Our target was an RTX toxin-activating lysine-acyltransferase from Rhodobacterales: MTDQKGTFPTVDAQTFASVMGQAVWLMAMSKDHRELPIKTVEELLSPAILLKQFRLYSQGKQPLAFVIWASVSDEIKARLDSGGKLQELTEWRSGANIVVVECISPLHPADTFIEKFMASAQEAQANA

Our starting binder was an antibody Fv: VH: EVQLVQSGAEVKKPGASVKVSCKASGYTDIFDAMHWVRQAPGQGLEWIGGITLDDGQTIYRRKFQGRVTMTADTSTSTVYMELSSLRSEDTAVYYCARRYKAALGYWGQGTLVTVSS VL: DVQVTQSPSSLSASVGDRVTITCRSSQSLYLINGRQLLSWYLHKPGKAPQLLIYEASNRASGVPDRFSGSGSGTDFTLTISSLQPEDFATYYCMQSVSYPRTFGQGTKVEIK

This is the structural model for those sequences.
């Protein structure tokens, strides 16, 4: 990927594979996610990991939850608020609205990790 | 069955601090959050802040930032809220509440804090 | 901050009446997977608040079926289909899509 306006960070192959493996491991344990088609890995997890727009929560070596987020325009936020989905990679960084796109949390309430993420994101914006 | 039992009523002078405790019993998950809400006489409910028991992460309403401190003792399943530099307008009933989904599903009995000269 | 505004601020009603309270949010209360992060509470003086409705339309455990919630996006309604003597109280909505959590001003339901 050529680095131009709207720069996307790079991820080495071993880090990508490690994060992907943990996210898929969490999906397999999740009643809400284990029935999703395998294409979800490419459509949802790959963009999140390539853009580094995820938060992996762990206890020791045990993954607990995987939160996927985007920073979107008002237009894209309105689409998501209406039940729509992100359609193109550029939409993930289309504006300043921080939104959670998905949370995979098979062992503990997903709201715990969504709230932890949103609190950190809101504090970072307030202090910036 | 979750039960939240708070410490007793307090009377304080302006400028002092108060520390209210909230002990959970019954089934609890340390990954759930505890919130604090107050109601001053004649007023509605006001959210103060929250704490996650697993790591002690807190977030406070801006008007309380710098005056409030929330802590948790996971060994006793107890959370604390300390409010400093008390003013007469801090007179209120203070509630702890445990999160249920994204709502406040379980509530303590309330602790009256009276701030008077 | 996300603001929620209740209407009316008070109302008088008789036992058996149908009561409707509205809550309007300054922003959409959608979260992922279609969840609407608006909750309703009942509060009587001297008692702790009680959760009635979570996620706009789900009754909390033990809440009678005369209580129902509806709405989406920014506009939400609590309905009490047939008011009972124990329902005279103050009702609050709360949004939990963002921090700080914010409550409506309350709606006091009084006996006529």
């Amino acid at each position: 990927m050529t680095d131009q306006k709207g720069t996307f960070p790079t991820v080495d192959a071993q880090t990508f594979a490690s994060v992907m493996g943990q996210a898929v491991w969490l999906m397999a344990m999740s009643k809400d996610h284990r029935e999703l088609p395998i294409k979800t890995v490419e459509e949802l997890l790959s963009p999140a990991i390539l853009l580094k727009q995820f938060r992996l929560y762990s206890q020791g070596k045990q993954p607990l939850a995987f939160v996927i987020w985007a920073s979107v325009s008002d237009e894209i936020k309105a689409r998501l608020d209406s039940g729509g989905k992100l359609q193109e990679l550029t939409e993930w960084r289309s504006g300043a609205n921080i939104v959670v796109v998905e949370c995979i949390s098979p062992l503990h309430p997903a709201d715990t990790f969504i709230e932890k993420f949103m609190a950190s994101a809101q504090e970072a914006q307030a202090n910036a | 069955e979750v039960q939240l039992v708070q410490s007793g009523a307090e009377v304080k002078k302006p400028g002092a601090s108060v520390k209210v405790s909230c002990k959970a019993s019954g089934y609890t998950d340390i990954f759930d959050a505890m919130h604090w809400v107050r109601q001053a006489p004649g007023q509605g409910l006001e959210w103060i802040g929250g704490i996650t028991l697993d790591d002690g992460q807190t977030i406070y309403r801006r008007k309380f930032q710098g005056r409030v401190t929330m802590t948790a003792d996971t060994s006793t399943s107890t959370v604390y809220m300390e409010l400093s530099s008390l003013r007469s307008e801090d007179t209120a009933v203070y509630y702890c509440a445990r999160r249920y989904k994204a709502a406040l599903g379980y509530w303590g009995q309330g602790t009256l804090v009276t701030v008077s000269s | 901050d996300v603001q929620v505004t209740q209407s009316p601020s008070s109302l008088s009603a008789s036992v058996g009446d149908r009561v409707t309270i509205t809550c309007r949010s300054s922003q959409s209360l959608y979260l992922i997977n279609g969840r609407q992060l608006l909750s309703w509470y009942l509060h009587k003086p001297g008692k702790a608040p009680q959760l009635l409705i979570y996620e706009a339309s789900n009754r909390a455990s033990g809440v009678p079926d005369r209580f129902s919630g509806s709405g989406s996006g920014t506009d939400f309604t609590l309905t009490i289909s047939s008011l009972q003597p124990e329902d005279f109280a103050t009702y609050y909505c709360m949004q939990s899509v963002s921090y700080p959590r914010t409550f409506g001003q309350g709606t006091k339901v009084e006996i006529k």

The site centred on the target's helix from Asp111 to Gln122, which offered charges at Asp111, Glu115 and Lys116 among nonpolar side chains. Nearby lay a strand carrying Val100 and Glu102.

Binder residues are labelled heavy or light, the rest belong to the target, and numbering runs sequentially along each chain. Every structure and outcome here was predicted by a model, and none was measured.

## Round 1

We began with heavy aspartate 32 to asparagine and light asparagine 33 to aspartate. The original heavy residue grazed Pro109 and Thr112, and the light one grazed Glu102.

Per the model, the pair probably impaired recognition severely, so the start remained the running best. The antibody could not be placed reliably. An acid near Glu102 may have been repelled, but neither change was tested alone.

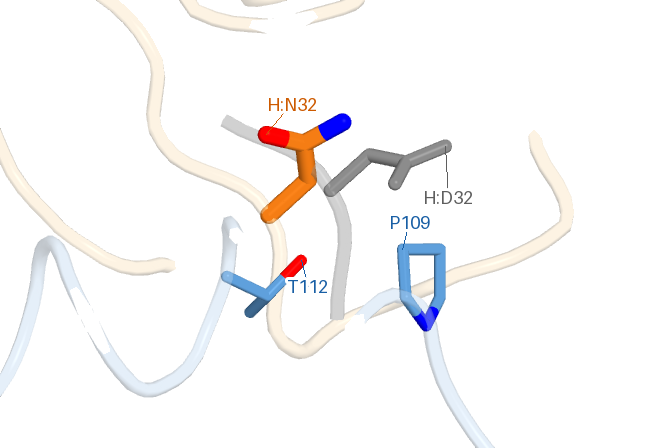
Heavy aspartate 32 to asparagine near Pro109 and Thr112, with the old side chain gray, the new one orange and target residues blue. Only one of the repeated predictions is pictured each time, with dashes for its possible hydrogen bonds; the discussion ignores those that don't recur across predictions.

## Round 2

Next came light asparagine 33 to histidine, again at the position that only brushed Glu102.

All told, this variant was predicted to bind far more strongly, and it became the running best. The histidine formed a hydrogen bond to Glu102, presumably because its ring placed a donor within reach of the acid.

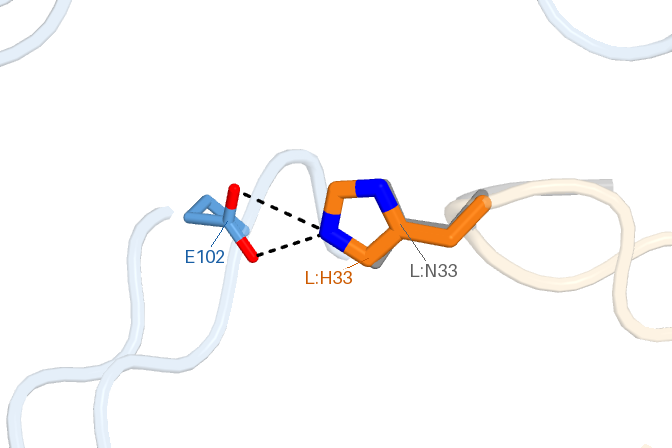
Light asparagine 33 to histidine, beside Glu102.

## Round 3

This round paired light tyrosine 30 to arginine with light tyrosine 99 to phenylalanine. The first tyrosine rested on Leu80 and Asp81. The second lay against Met118, Ala119 and Gln122, with a backbone hydrogen bond to the last.

The changes had a roughly neutral influence on modelled binding and were not kept. The arginine bonded to Asp81's backbone, while the phenylalanine covered Glu115, Met118 and Ala119 and retained the Gln122 bond, suggesting that the hydroxyl was dispensable.

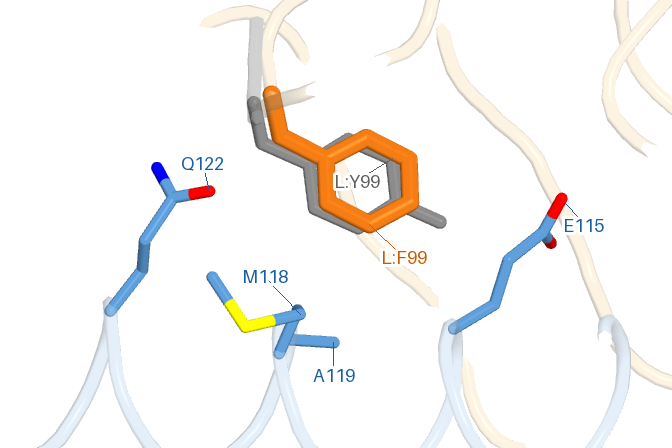
Light tyrosine 99 to phenylalanine, with Glu115, Met118, Ala119 and Gln122.

## Round 4

Then came light leucine 31 to glutamine and light histidine 33 to threonine. The leucine had touched Ile114, and the histidine had bonded to Glu102.

Per the model, recognition probably suffered greatly, and both changes were dropped. No trustworthy arrangement emerged. Glutamine may have suited the nonpolar patch poorly, and threonine may have been too short to reach the acid.

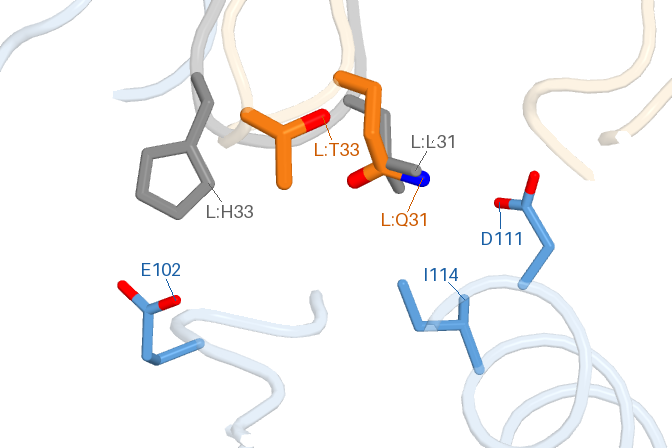
Light leucine 31 to glutamine and light histidine 33 to threonine, with Glu102, Asp111 and Ile114.

## Round 5

Here we had heavy arginine 99 to tyrosine and light tyrosine 99 to arginine. Heavy Arg99 lay against Asp111, hydrogen-bonded to Thr112 and formed a salt bridge with Glu115. Light Tyr99 contacted Met118, Ala119 and Gln122.

All told, the variant was expected to bind far more weakly and was set aside. The new tyrosine merely skimmed Asp111 and Glu115, the new arginine touched only Ala119, and two heavy-chain hydrogen bonds to Lys116 disappeared. The lost salt bridge and lost aromatic packing could both have contributed.

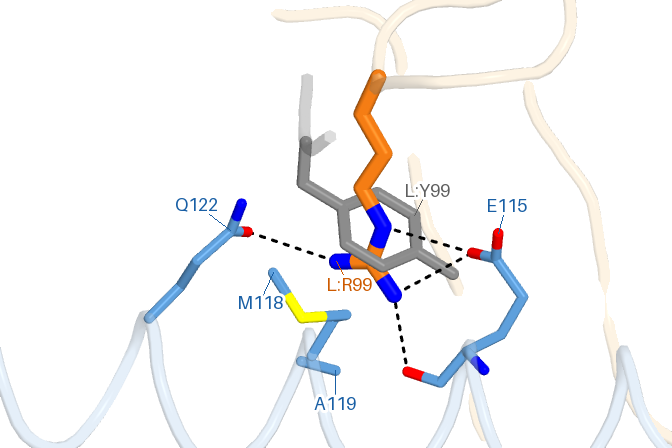
Light tyrosine 99 to arginine, with Glu115, Met118, Ala119 and Gln122.

## Round 6

Heavy isoleucine 59 to valine shortened a side chain that sat against Ala119.

The change had essentially no influence on predicted binding, and the running best stood. Valine still reached Ala119, so either branched side chain apparently served.

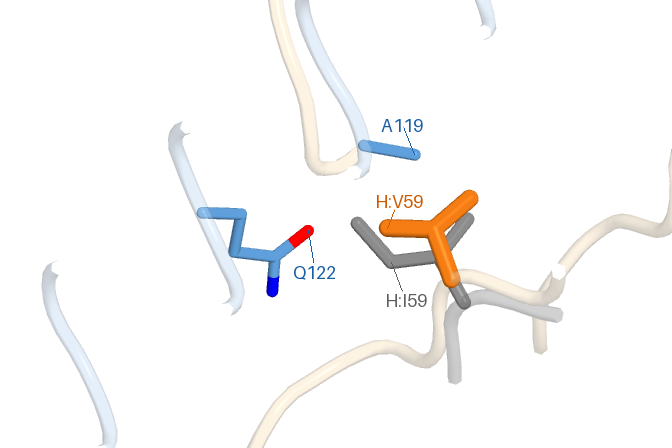
Heavy isoleucine 59 to valine, near Ala119 and Gln122.

## Round 7

Heavy lysine 101 to arginine came with light histidine 33 to glycine. The lysine had marginal contact with Asp111 and Glu115, while the histidine held Glu102.

Per the model, the pair probably impaired recognition, and it was not kept. The arginine stayed as peripheral as the lysine, and glycine made no lasting contact. The missing Glu102 bond seemed the likelier cause, although the effects were not separated.

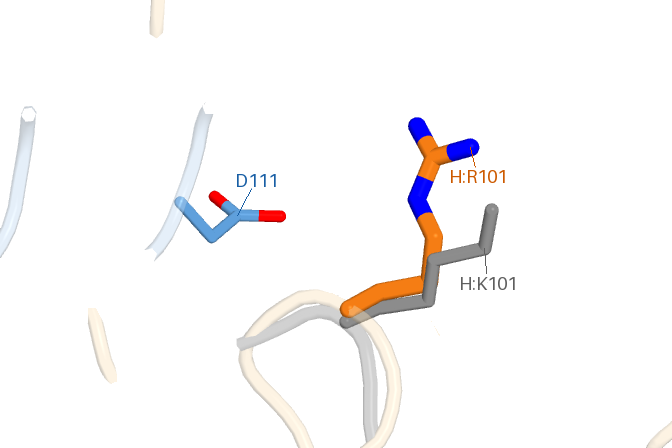
Heavy lysine 101 to arginine, near Asp111.

## Round 8

Light arginine 101 to glutamate replaced a salt-bridge partner of Glu115.

All told, this variant was computed to bind far more weakly, so the arginine stayed. The glutamate sat close to Glu115, likely turning attraction into repulsion. Contacts also shifted elsewhere, with heavy Thr52 letting go of Lys116.

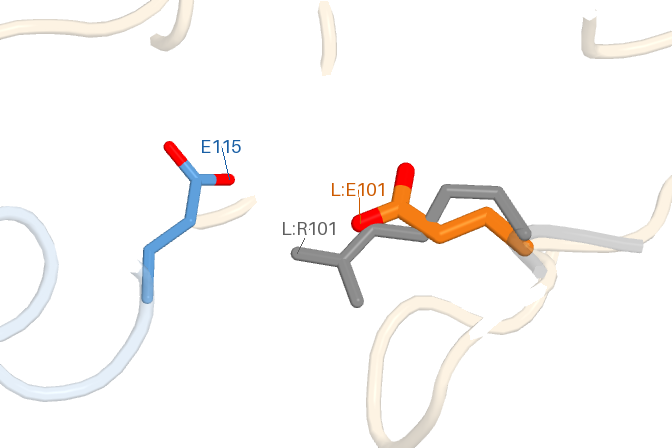
Light arginine 101 to glutamate, beside Glu115.

## Round 9

Light arginine 35 to tyrosine altered the residue that formed a salt bridge with Asp111.

This change strongly disfavored predicted binding and was discarded. The model could not settle on a bound arrangement, so we had no new contacts to inspect. Presumably a neutral ring could not replace the charge pairing.

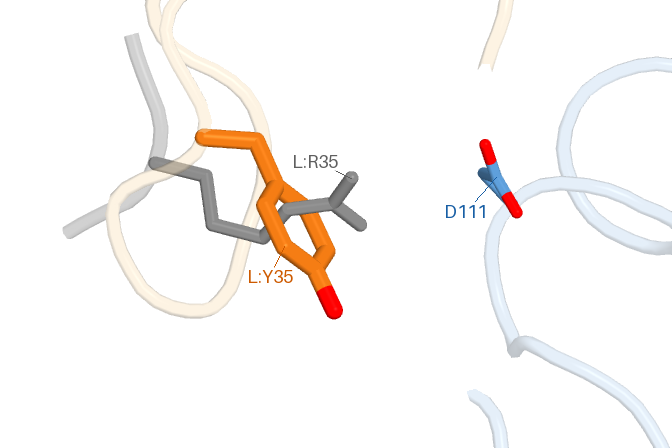
Light arginine 35 to tyrosine, beside Asp111.

## Round 10

We moved to heavy phenylalanine 31 to serine. The ring nestled among Leu64, His108, Thr112 and Phe113, and the backbone hydrogen-bonded to Thr112.

Per the model, serine probably weakened recognition, and the running best was unchanged. Only packing against Thr112 survived, suggesting that a small polar side chain could not fill this largely nonpolar space.

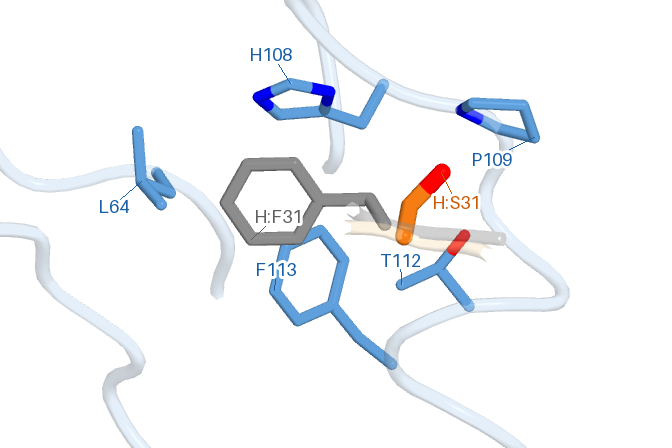
Heavy phenylalanine 31 to serine, among Leu64, His108, Pro109, Thr112 and Phe113.

## Round 11

Light leucine 31 to phenylalanine revisited the side chain resting on Ile114.

All told, the variant was predicted to bind more strongly and became the running best. The ring kept Ile114 and added Val100, while neighbouring light Tyr30 picked up Gly83. A larger nonpolar side chain plausibly spanned helix and strand better.

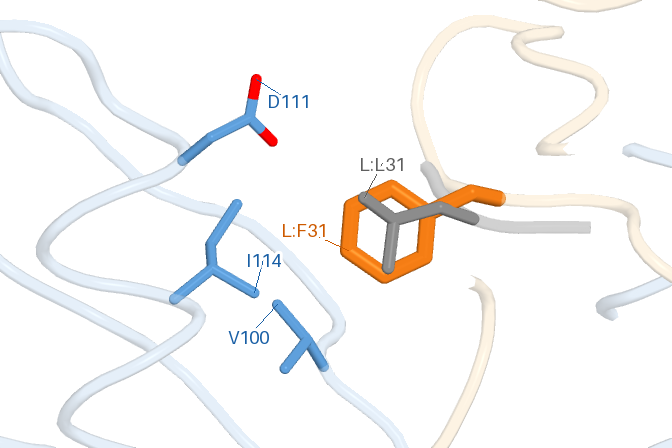
Light leucine 31 to phenylalanine, with Val100, Asp111 and Ile114.

## Round 12

Next was heavy phenylalanine 31 to valine. At this stage the ring touched Leu64, His108 and Phe113, with the backbone bonded to Thr112.

The change disfavored modelled binding and was dropped. Valine kept that bond and touched His108, Thr112 and Phe113, but, like serine, it missed Leu64. Heavy Arg99 also lost its bridge to Glu115. The position seemed to need reach as well as nonpolar character.

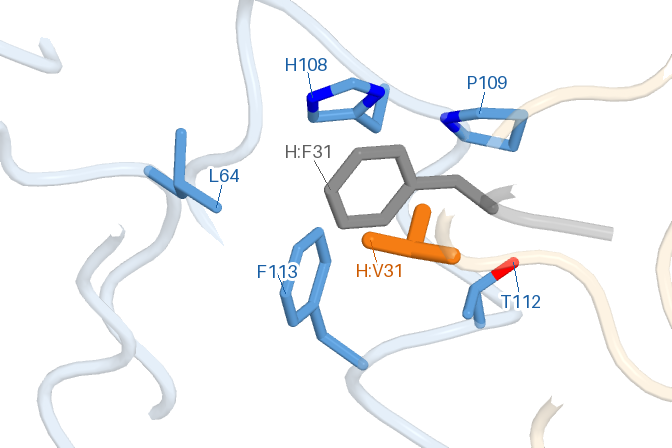
Heavy phenylalanine 31 to valine, among Leu64, His108, Pro109, Thr112 and Phe113.

## Round 13

Light valine 97 to tyrosine accompanied light tyrosine 99 to phenylalanine. The valine had no consistent target contact, and light Tyr99 now lay against Glu115 and Met118.

Per the model, the pair probably enhanced recognition, giving a new running best. Light Tyr97 just brushed Lys77, Val99 and Met118. Light Phe99 kept the old contacts and added Ala119 and a backbone hydrogen bond to Gln122. Fuller coverage of the helix may have helped, but neither change could be credited alone.

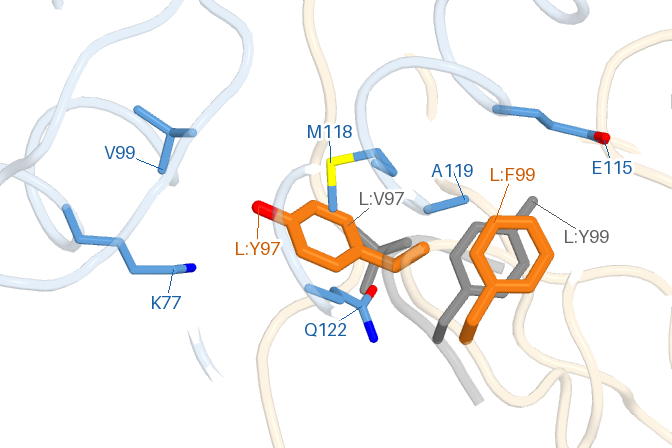
Light valine 97 to tyrosine and light tyrosine 99 to phenylalanine, with target Lys77, Val99, Glu115, Met118, Ala119 and Gln122.

## Round 14

Heavy threonine 52 to glutamate replaced a residue that leaned on Lys116 and hydrogen-bonded to it.

All told, this variant was predicted to bind about as well and was not adopted. Glutamate still touched Lys116, without the hydrogen bond, and sat near Glu115, which lost its bond to heavy His35. Attraction to the lysine may have offset repulsion from the acid.

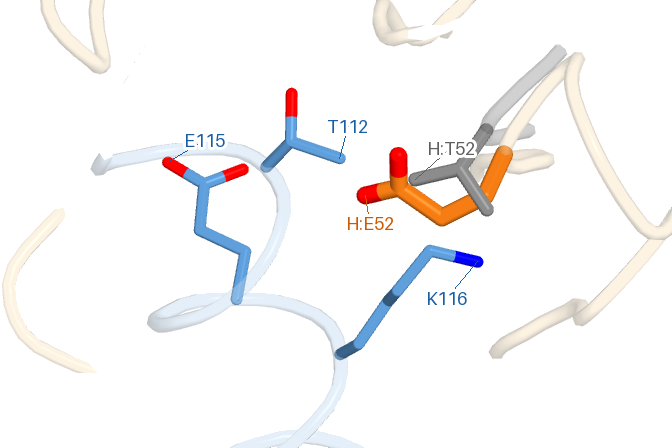
Heavy threonine 52 to glutamate, with Thr112, Glu115 and Lys116.

## What the predictions favored

The overall best came from round 13, carried light His33, Phe31, Tyr97 and Phe99, and was predicted to bind far better than the start: VH: EVQLVQSGAEVKKPGASVKVSCKASGYTDIFDAMHWVRQAPGQGLEWIGGITLDDGQTIYRRKFQGRVTMTADTSTSTVYMELSSLRSEDTAVYYCARRYKAALGYWGQGTLVTVSS VL: DVQVTQSPSSLSASVGDRVTITCRSSQSLYFIHGRQLLSWYLHKPGKAPQLLIYEASNRASGVPDRFSGSGSGTDFTLTISSLQPEDFATYYCMQSYSFPRTFGQGTKVEIK

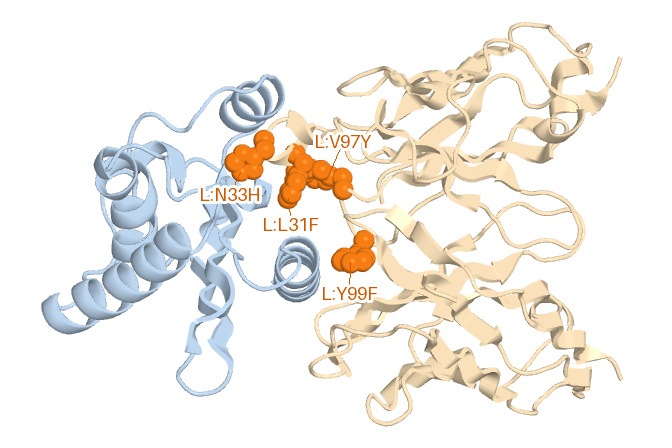
The final complex, with the target pale blue, the binder pale orange and side chains that differ from the start as orange spheres.

So what did this target want? The predictions favored positive charge facing the helix's acids: light Arg35 at Asp111, light Arg101 at Glu115 and, less directly tested, heavy Arg99. Heavy Asp54 and Asp55 paired with Lys116, though they were never varied.

They also favored a hydrogen-bonding histidine at light 33 for Glu102, and large nonpolar rings at heavy 31, reaching Leu64, and at light 31, spanning Val100 and Ile114. Light Tyr97 and Phe99 were favored as a pair, while heavy 52 and 59 tolerated the changes tried. The things to avoid, by these predictions, were giving up the bridging arginines, above all for an acid facing an acid or for a neutral ring, and shrinking heavy Phe31.